Student: What surface of the target does this antibody Fv cover?

Tutor: The target is a CFEM domain-containing extracellular membrane protein from a sordariomyceta fungus. The site spans part of a helix, short strands and neighbouring loops. Nothing here is assayed: every structure and every effect on binding is a model's prediction.

Student: The target sequence is: MKFMYLGLLLSATTAYACGDNAYRCKNPDKSVAQMWEVTHKICNNLKEDDCYCSHWAEYYCDPYGDNIQKFKDACVNEGDNWYWNEC

The starting design, numbered sequentially along each chain, is: VH: EVQLVQSGAEVKKPGSSVKVSCKASGGNFRDSILSWVRQAPGQGLEWMGVIVPFFDIINYAQKFQGRVTITADESTSTAYMELSSLRSEDTAVYYCARREIGETVFAYWGQGTLVTVSS VL: NFMLTQPHSVSESPGKTVTISCTRSSGGIGRNYVQWYQQRPGSAPTTVIYEYDERPSGVPDRFSGSIDSSSNSASLTISGLKTEDEADYYCQSSDNSRNVDVFGGGTKLTVL

A model of the two together, with the target as the first chain:
């Protein structure tokens, strides 16, 4: 049965907007999907919310308090050529 | 290279709907960000809304919320904008415009589709 | 919510320099990049400046962009004006708080 793939094509949603301090992980050697998987993983581990950054047209993490620096550190700790940028 | 080709001009009566298509060629359609921008005669550019297939995002300008529907068909690399309850003030050229994920600029524009709403 | 305000029209002679302003009504101009588009009659817009001051390939270096935080504005400067520069010019930015793109009202440039 293949309607699970079609279900994803039919479920577009209005995005949660980013706050003042939203960040994502970047790596110039990685695809959009690979960079998003890393950003999403770190954001979930910190129990923070994803948000859509219309400035860059990408999903970001919206961390608060001490989690801001923890997010940045985790991006860098992913390995060589990993860094972060702000919305 | 990316090209955007829109459907042809339309003449509509008030109260009806119009659906304009925007077919993309070149590039990766799933990585595209497709916006609809209209321009009434002698007026400026007015952003209407966007679809981002990669993230399953649709967003509309508040002015058009409830009247506009933006969709995409990845299998044909085509985006659509449907505007309902048409009024004479909706007479405009409708453009599709494309950004790439991670970029700020509308680098590619369709040729525009004139929609005329007259009684 | 912010608006981008441009002068309605500007004019200048061939060979001279013109500057078109784009003033952001709230929040800092430095928070979201500004793009500039040129539109000739009957044509779709084309990019002349993106991300405040970057030129796409094929755009002459007489087109330049800048920002000024004290006036909260971006500017498009065209030096060595040519008659083919006569067009409408639009600035554009993104409003993250609403997830929308914002265009300025447009400026008609006349080269006399």

In the first round, does light S94→R tend to improve or spoil binding?

Tutor: It tends to spoil predicted binding, so the start remains the current lead. This CDR-L3 change swaps a small side chain for a long, positive one. Neither design docks convincingly, so contacts cannot explain the result.

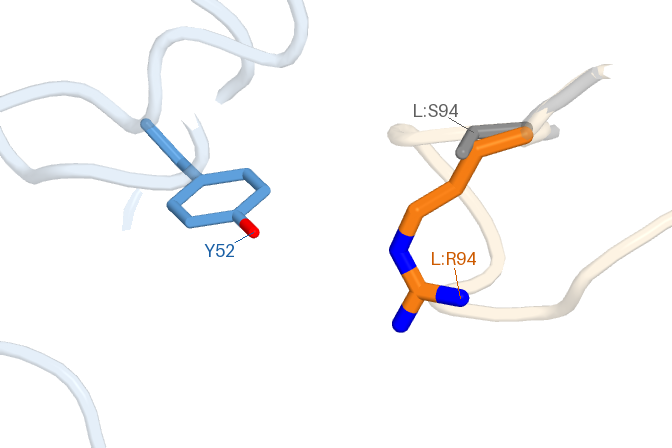
Light S94→R near target Y52, with the old binder laid onto the new pose, the old side chain gray, the new one orange and the target blue. The close-ups each come from a single predicted structure, whose polar contacts are dashed; some don't hold up in repeat predictions, and the text doesn't count them.

Student: Would heavy V52→M and F54→Y, with light Y33→H, help or hurt?

Tutor: Hurt, by prediction. The heavy changes sit in CDR-H2 and the light one in CDR-L1. There is still no reliable placement to interpret, and none can be blamed individually.

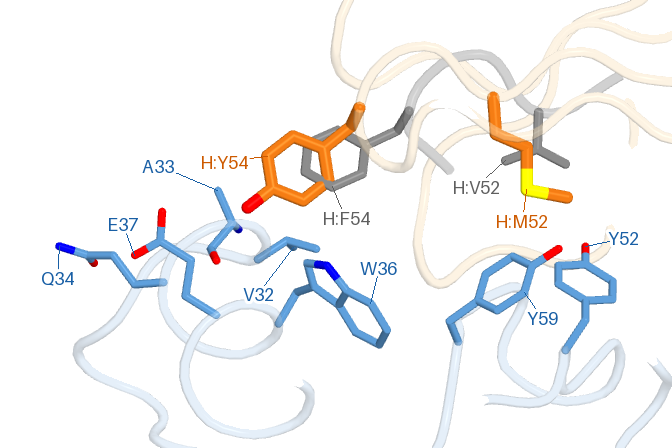
Heavy V52→M and F54→Y with target V32, A33, W36, Y52 and Y59.

Student: Is light R31→K with light V100→A a downgrade?

Tutor: No, a predicted upgrade, and both enter the current lead. The antibody now settles into a credible pose. Light K31, in CDR-L1, forms a salt bridge with target D20, while light A100, in CDR-L3, grazes target S54. Arginine is positive too, so charge alone is no explanation, and either change could be responsible.

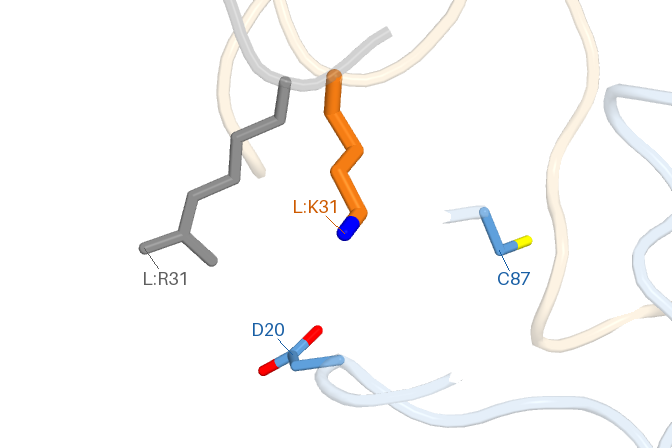
Light R31→K with target D20 and C87.

Student: Do heavy F54→L and light Y33→F improve or spoil binding?

Tutor: They spoil it badly in the model. In the current lead, heavy F54 rests against target helix residues V32, A33 and W36. Light Y33 lies against target H55 and W56 and has a hydrogen bond with H55 involving backbone. The variant, lacking one ring and one hydroxyl, has no dependable pose. Either loss could matter.

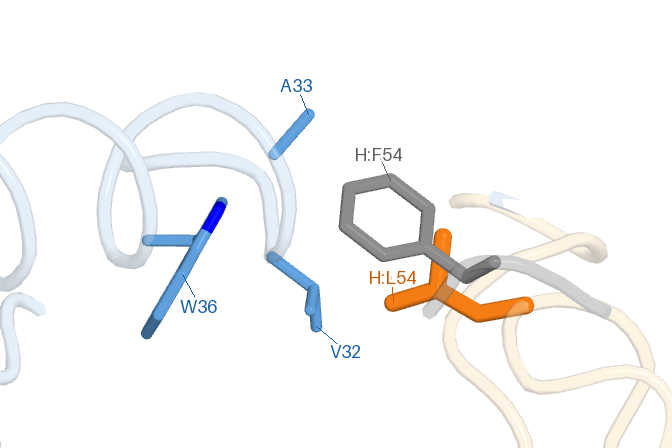
Heavy F54→L with target V32, A33 and W36.

Student: Would light N99→Y help or hurt?

Tutor: It is predicted to hurt greatly. This CDR-L3 asparagine nestles against target A17 and Y52, and with tyrosine the docking becomes uncertain. Perhaps the ring is too large for the space.

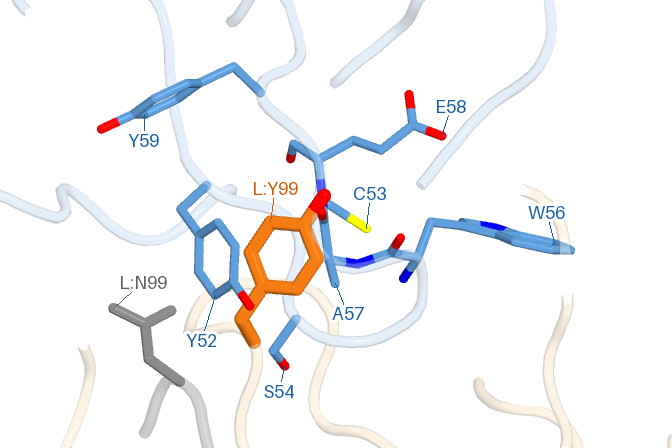
Light N99→Y, laid onto the earlier design's pose, with target Y52, S54, W56 and Y59.

Student: Should heavy D31→E be considered a downgrade?

Tutor: No, a computed upgrade, and it joins the current lead. In CDR-H1, aspartate only brushes target V32, whereas glutamate packs against it. The charge is unchanged, so the extra methylene probably supplies useful reach. Heavy I58 also gains contact with target T13.

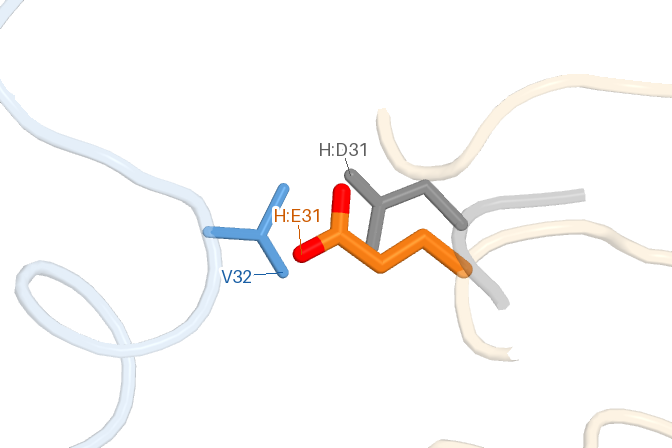
Heavy D31→E with target V32.

Student: Do heavy R99→K and light E51→D tend to improve or spoil things?

Tutor: They spoil predicted binding severely. Heavy R99, in CDR-H3, hydrogen-bonds to the backbone of target S54 and H55, while lysine hardly reaches S54. In CDR-L2, light E51 skims target W56, and aspartate makes no lasting contact. Losing arginine's broad set of hydrogen-bond donors is the likelier cause, though the pair is not separated.

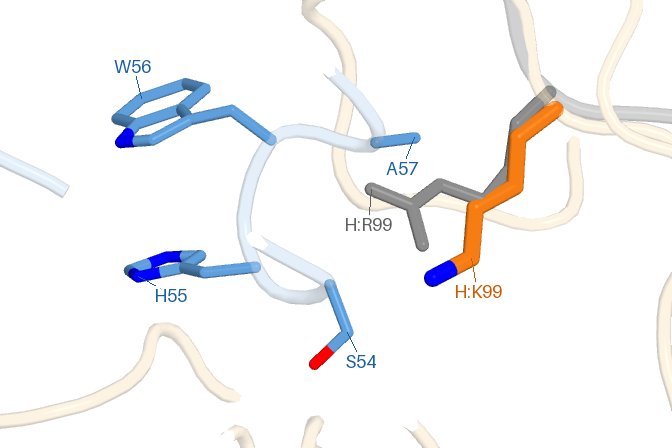
Heavy R99→K with target S54, H55, W56 and A57.

Student: Would heavy E103→T help or hurt?

Tutor: Neither, really, by prediction, so it is not kept. Both side chains at this CDR-H3 position only graze target H55 and W56. Heavy I58 loses target T13, which suggests that contact is dispensable.

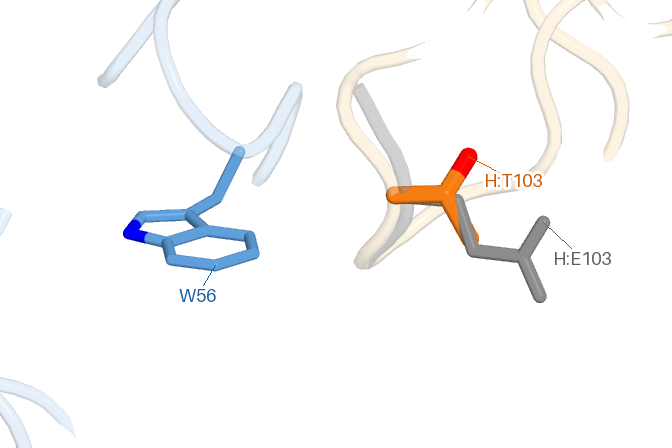
Heavy E103→T with target W56.

Student: Is heavy I57→V together with heavy E103→T a downgrade?

Tutor: No, essentially a lateral move in the model, and the current lead stands. Heavy I57, in CDR-H2, contacts target A15, Y52 and Y59. The smaller valine keeps both tyrosines, which may be enough, and heavy T103 stays peripheral. Heavy I58 loses target T13 and light N99 loses target Y52, without evident cost.

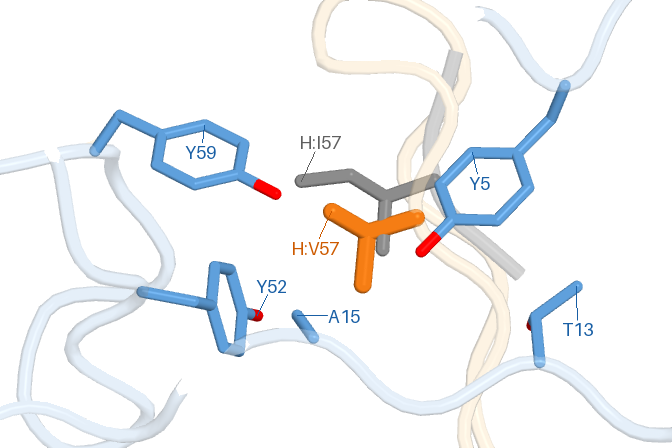
Heavy I57→V with target A15, Y52 and Y59.

Student: Do heavy G102→E and light E51→K improve or spoil binding?

Tutor: They are expected to spoil it. Heavy G102, in CDR-H3, uses its backbone to hydrogen-bond with target E58 and the backbone of W56. Glutamate keeps the W56 bond and adds salt bridges to target R24 and K26, but presses its negative charge close to E58. That repulsion may outweigh the bridges. However, light K51 also loses touch with target W56, light S94 loses its hydrogen bond to target S54, and heavy I58 leaves target T13, so the cause is uncertain.

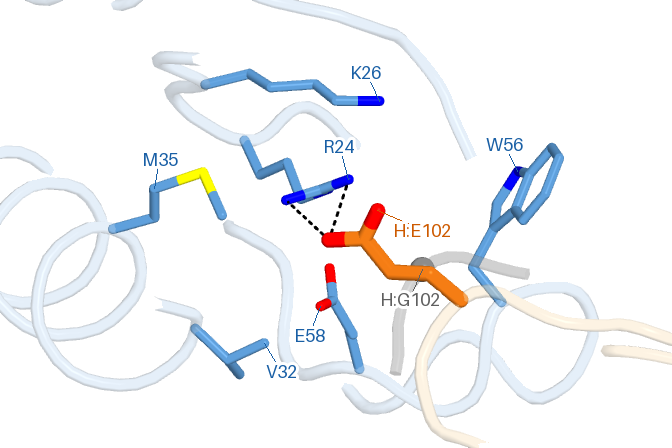
Heavy G102→E with target R24, K26, W56 and E58.

Student: Would heavy F55→I, G102→M and E103→Q help or hurt?

Tutor: Hurt a great deal, the model says, leaving no trustworthy pose. Heavy F55, in CDR-H2, normally lies against target W36, E58 and Y59. Removing that ring or enlarging the closely held glycine seems more disruptive than altering peripheral heavy E103, but this round cannot apportion blame.

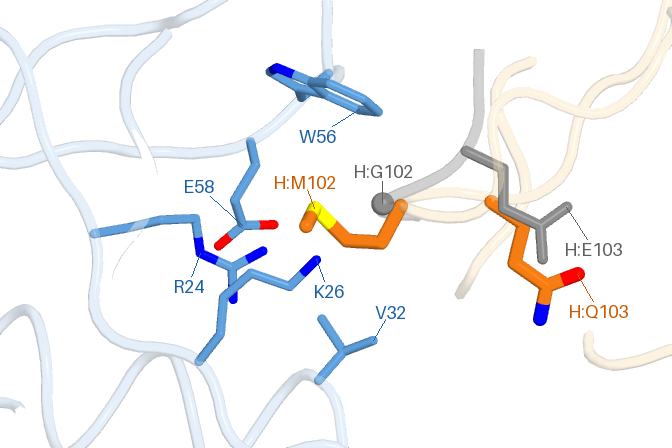
Heavy G102→M and E103→Q with target R24, K26, W56 and E58.

Student: Is heavy I57→L a downgrade from the current lead?

Tutor: Yes, a predicted downgrade. Leucine keeps target Y52 and Y59, while the contacts with target A15 and, through heavy I58, T13 disappear. The valine variant tolerates those same losses. Here, though, light Y33 also loses its hydrogen bond with target H55. Isoleucine and valine both branch next to the backbone, and that shape may seat the antibody better.

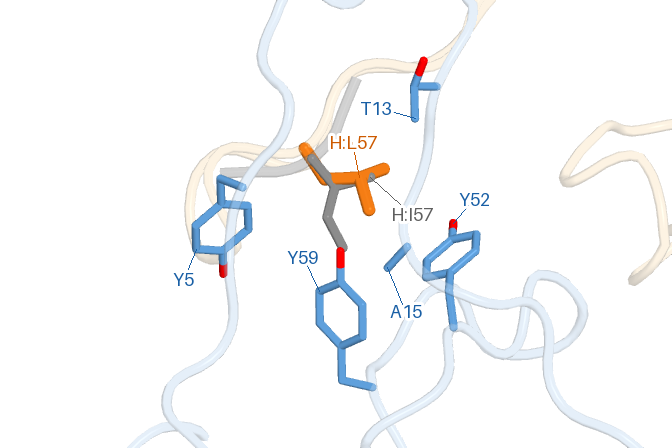
Heavy I57→L with target T13, A15, Y52 and Y59.

Student: Do heavy F55→Y and N59→L, with light D95→S, improve or spoil binding?

Tutor: They tend to spoil modelled binding. Heavy Y55 keeps phenylalanine's partners, and heavy L59, in CDR-H2, firms up faint contacts with target A15 and Y52. In CDR-L3, however, light positions 95 and 96 lose their hydrogen bonds with target S54, although light S94 now leans on it. The added packing plausibly fails to repay those bonds.

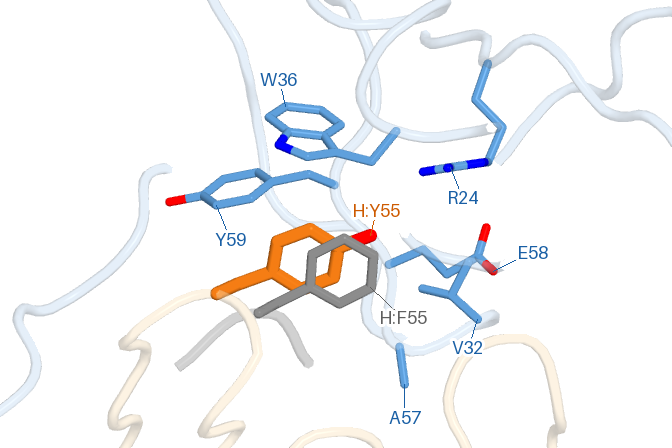
Heavy F55→Y with target W36, E58 and Y59.

Student: Would heavy F55→L alone help or hurt?

Tutor: It hurts sharply in the prediction. Phenylalanine covers target W36, E58 and Y59, whereas the leucine variant cannot be placed reliably. Leucine is hydrophobic too, so the flat ring probably matters. That fits the tyrosine variant holding these contacts and the isoleucine variant losing its pose.

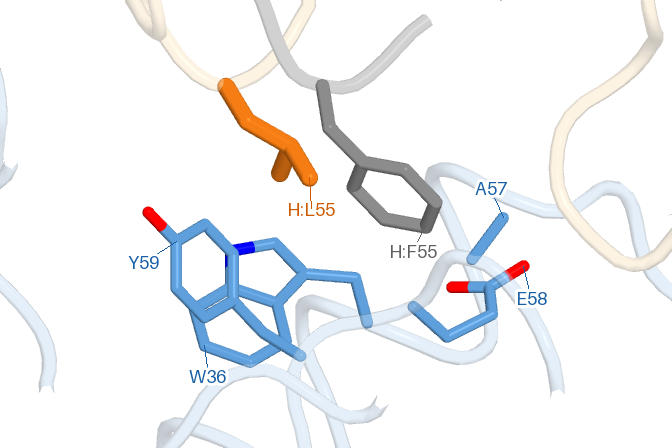
Heavy F55→L with target W36, A57, E58 and Y59.

Student: Are heavy I33→A and T104→P, with light K31→R, a downgrade?

Tutor: No, a predicted upgrade, and all are carried forward. Light K31 by now only brushes target D20 and H55, and arginine restores the D20 salt bridge. Heavy A33, in CDR-H1, gives up most of isoleucine's contact with target A57. Heavy P104, in CDR-H3, keeps threonine's packing against target W56 but not H55. Light S94 gains packing against target S54, and heavy I58 loses target T13. The salt bridge may help, or proline may stiffen the loop, but no change is isolated.

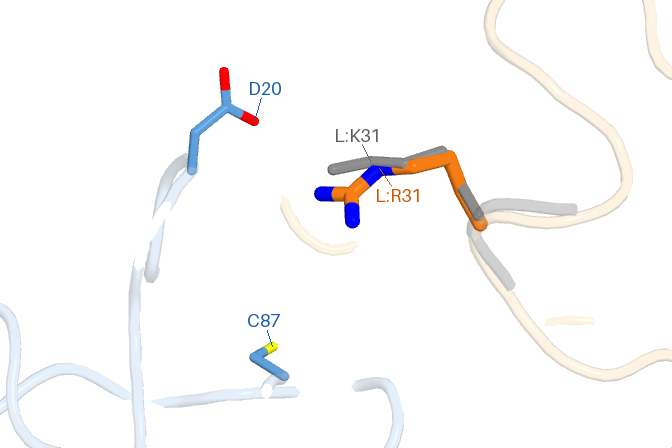
Light K31→R with target D20 and C87.

Student: Which design is best overall?

Tutor: The one from that round: VH: EVQLVQSGAEVKKPGSSVKVSCKASGGNFRESALSWVRQAPGQGLEWMGVIVPFFDIINYAQKFQGRVTITADESTSTAYMELSSLRSEDTAVYYCARREIGEPVFAYWGQGTLVTVSS VL: NFMLTQPHSVSESPGKTVTISCTRSSGGIGRNYVQWYQQRPGSAPTTVIYEYDERPSGVPDRFSGSIDSSSNSASLTISGLKTEDEADYYCQSSDNSRNADVFGGGTKLTVL

It carries heavy D31→E, I33→A and T104→P and light V100→A, with light R31 back as it starts. Its predicted binding is far better than the starting design's, and the modelled interface is moderately confident.

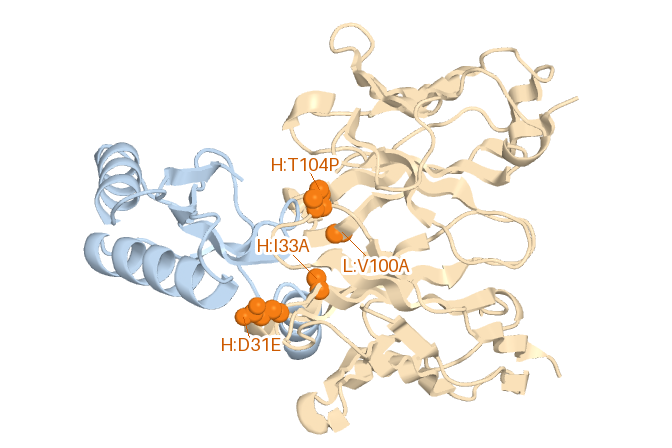
The whole final complex, with the target pale blue, the binder pale orange and side chains that differ from the start as orange spheres.

Student: What does this target want from a binder?

Tutor: The predictions favor aromatic rings against the target helix and nearby Y59, most clearly heavy F55 and probably heavy F54. Beside them, they favor isoleucine or valine at heavy 57 for target Y52 and Y59, and glutamate's reach at heavy 31 for target V32.

They also favor hydrogen bonds along the target's S54 to W56 loop, supplied by heavy R99, the backbone of heavy G102, and light Y33, S94, D95 and N96. A positive side chain at light 31 suits target D20, and a compact asparagine suits light 99. Heavy 103 accepts glutamate or threonine.

They disfavor leucine at heavy 55 or 57, arginine at light 94 and tyrosine at light 99. More tentatively, because the changes come in groups, they argue against shortening heavy R99, enlarging heavy G102 or making it acidic beside target E58, and trading the hydrogen bonds at target S54 for extra packing.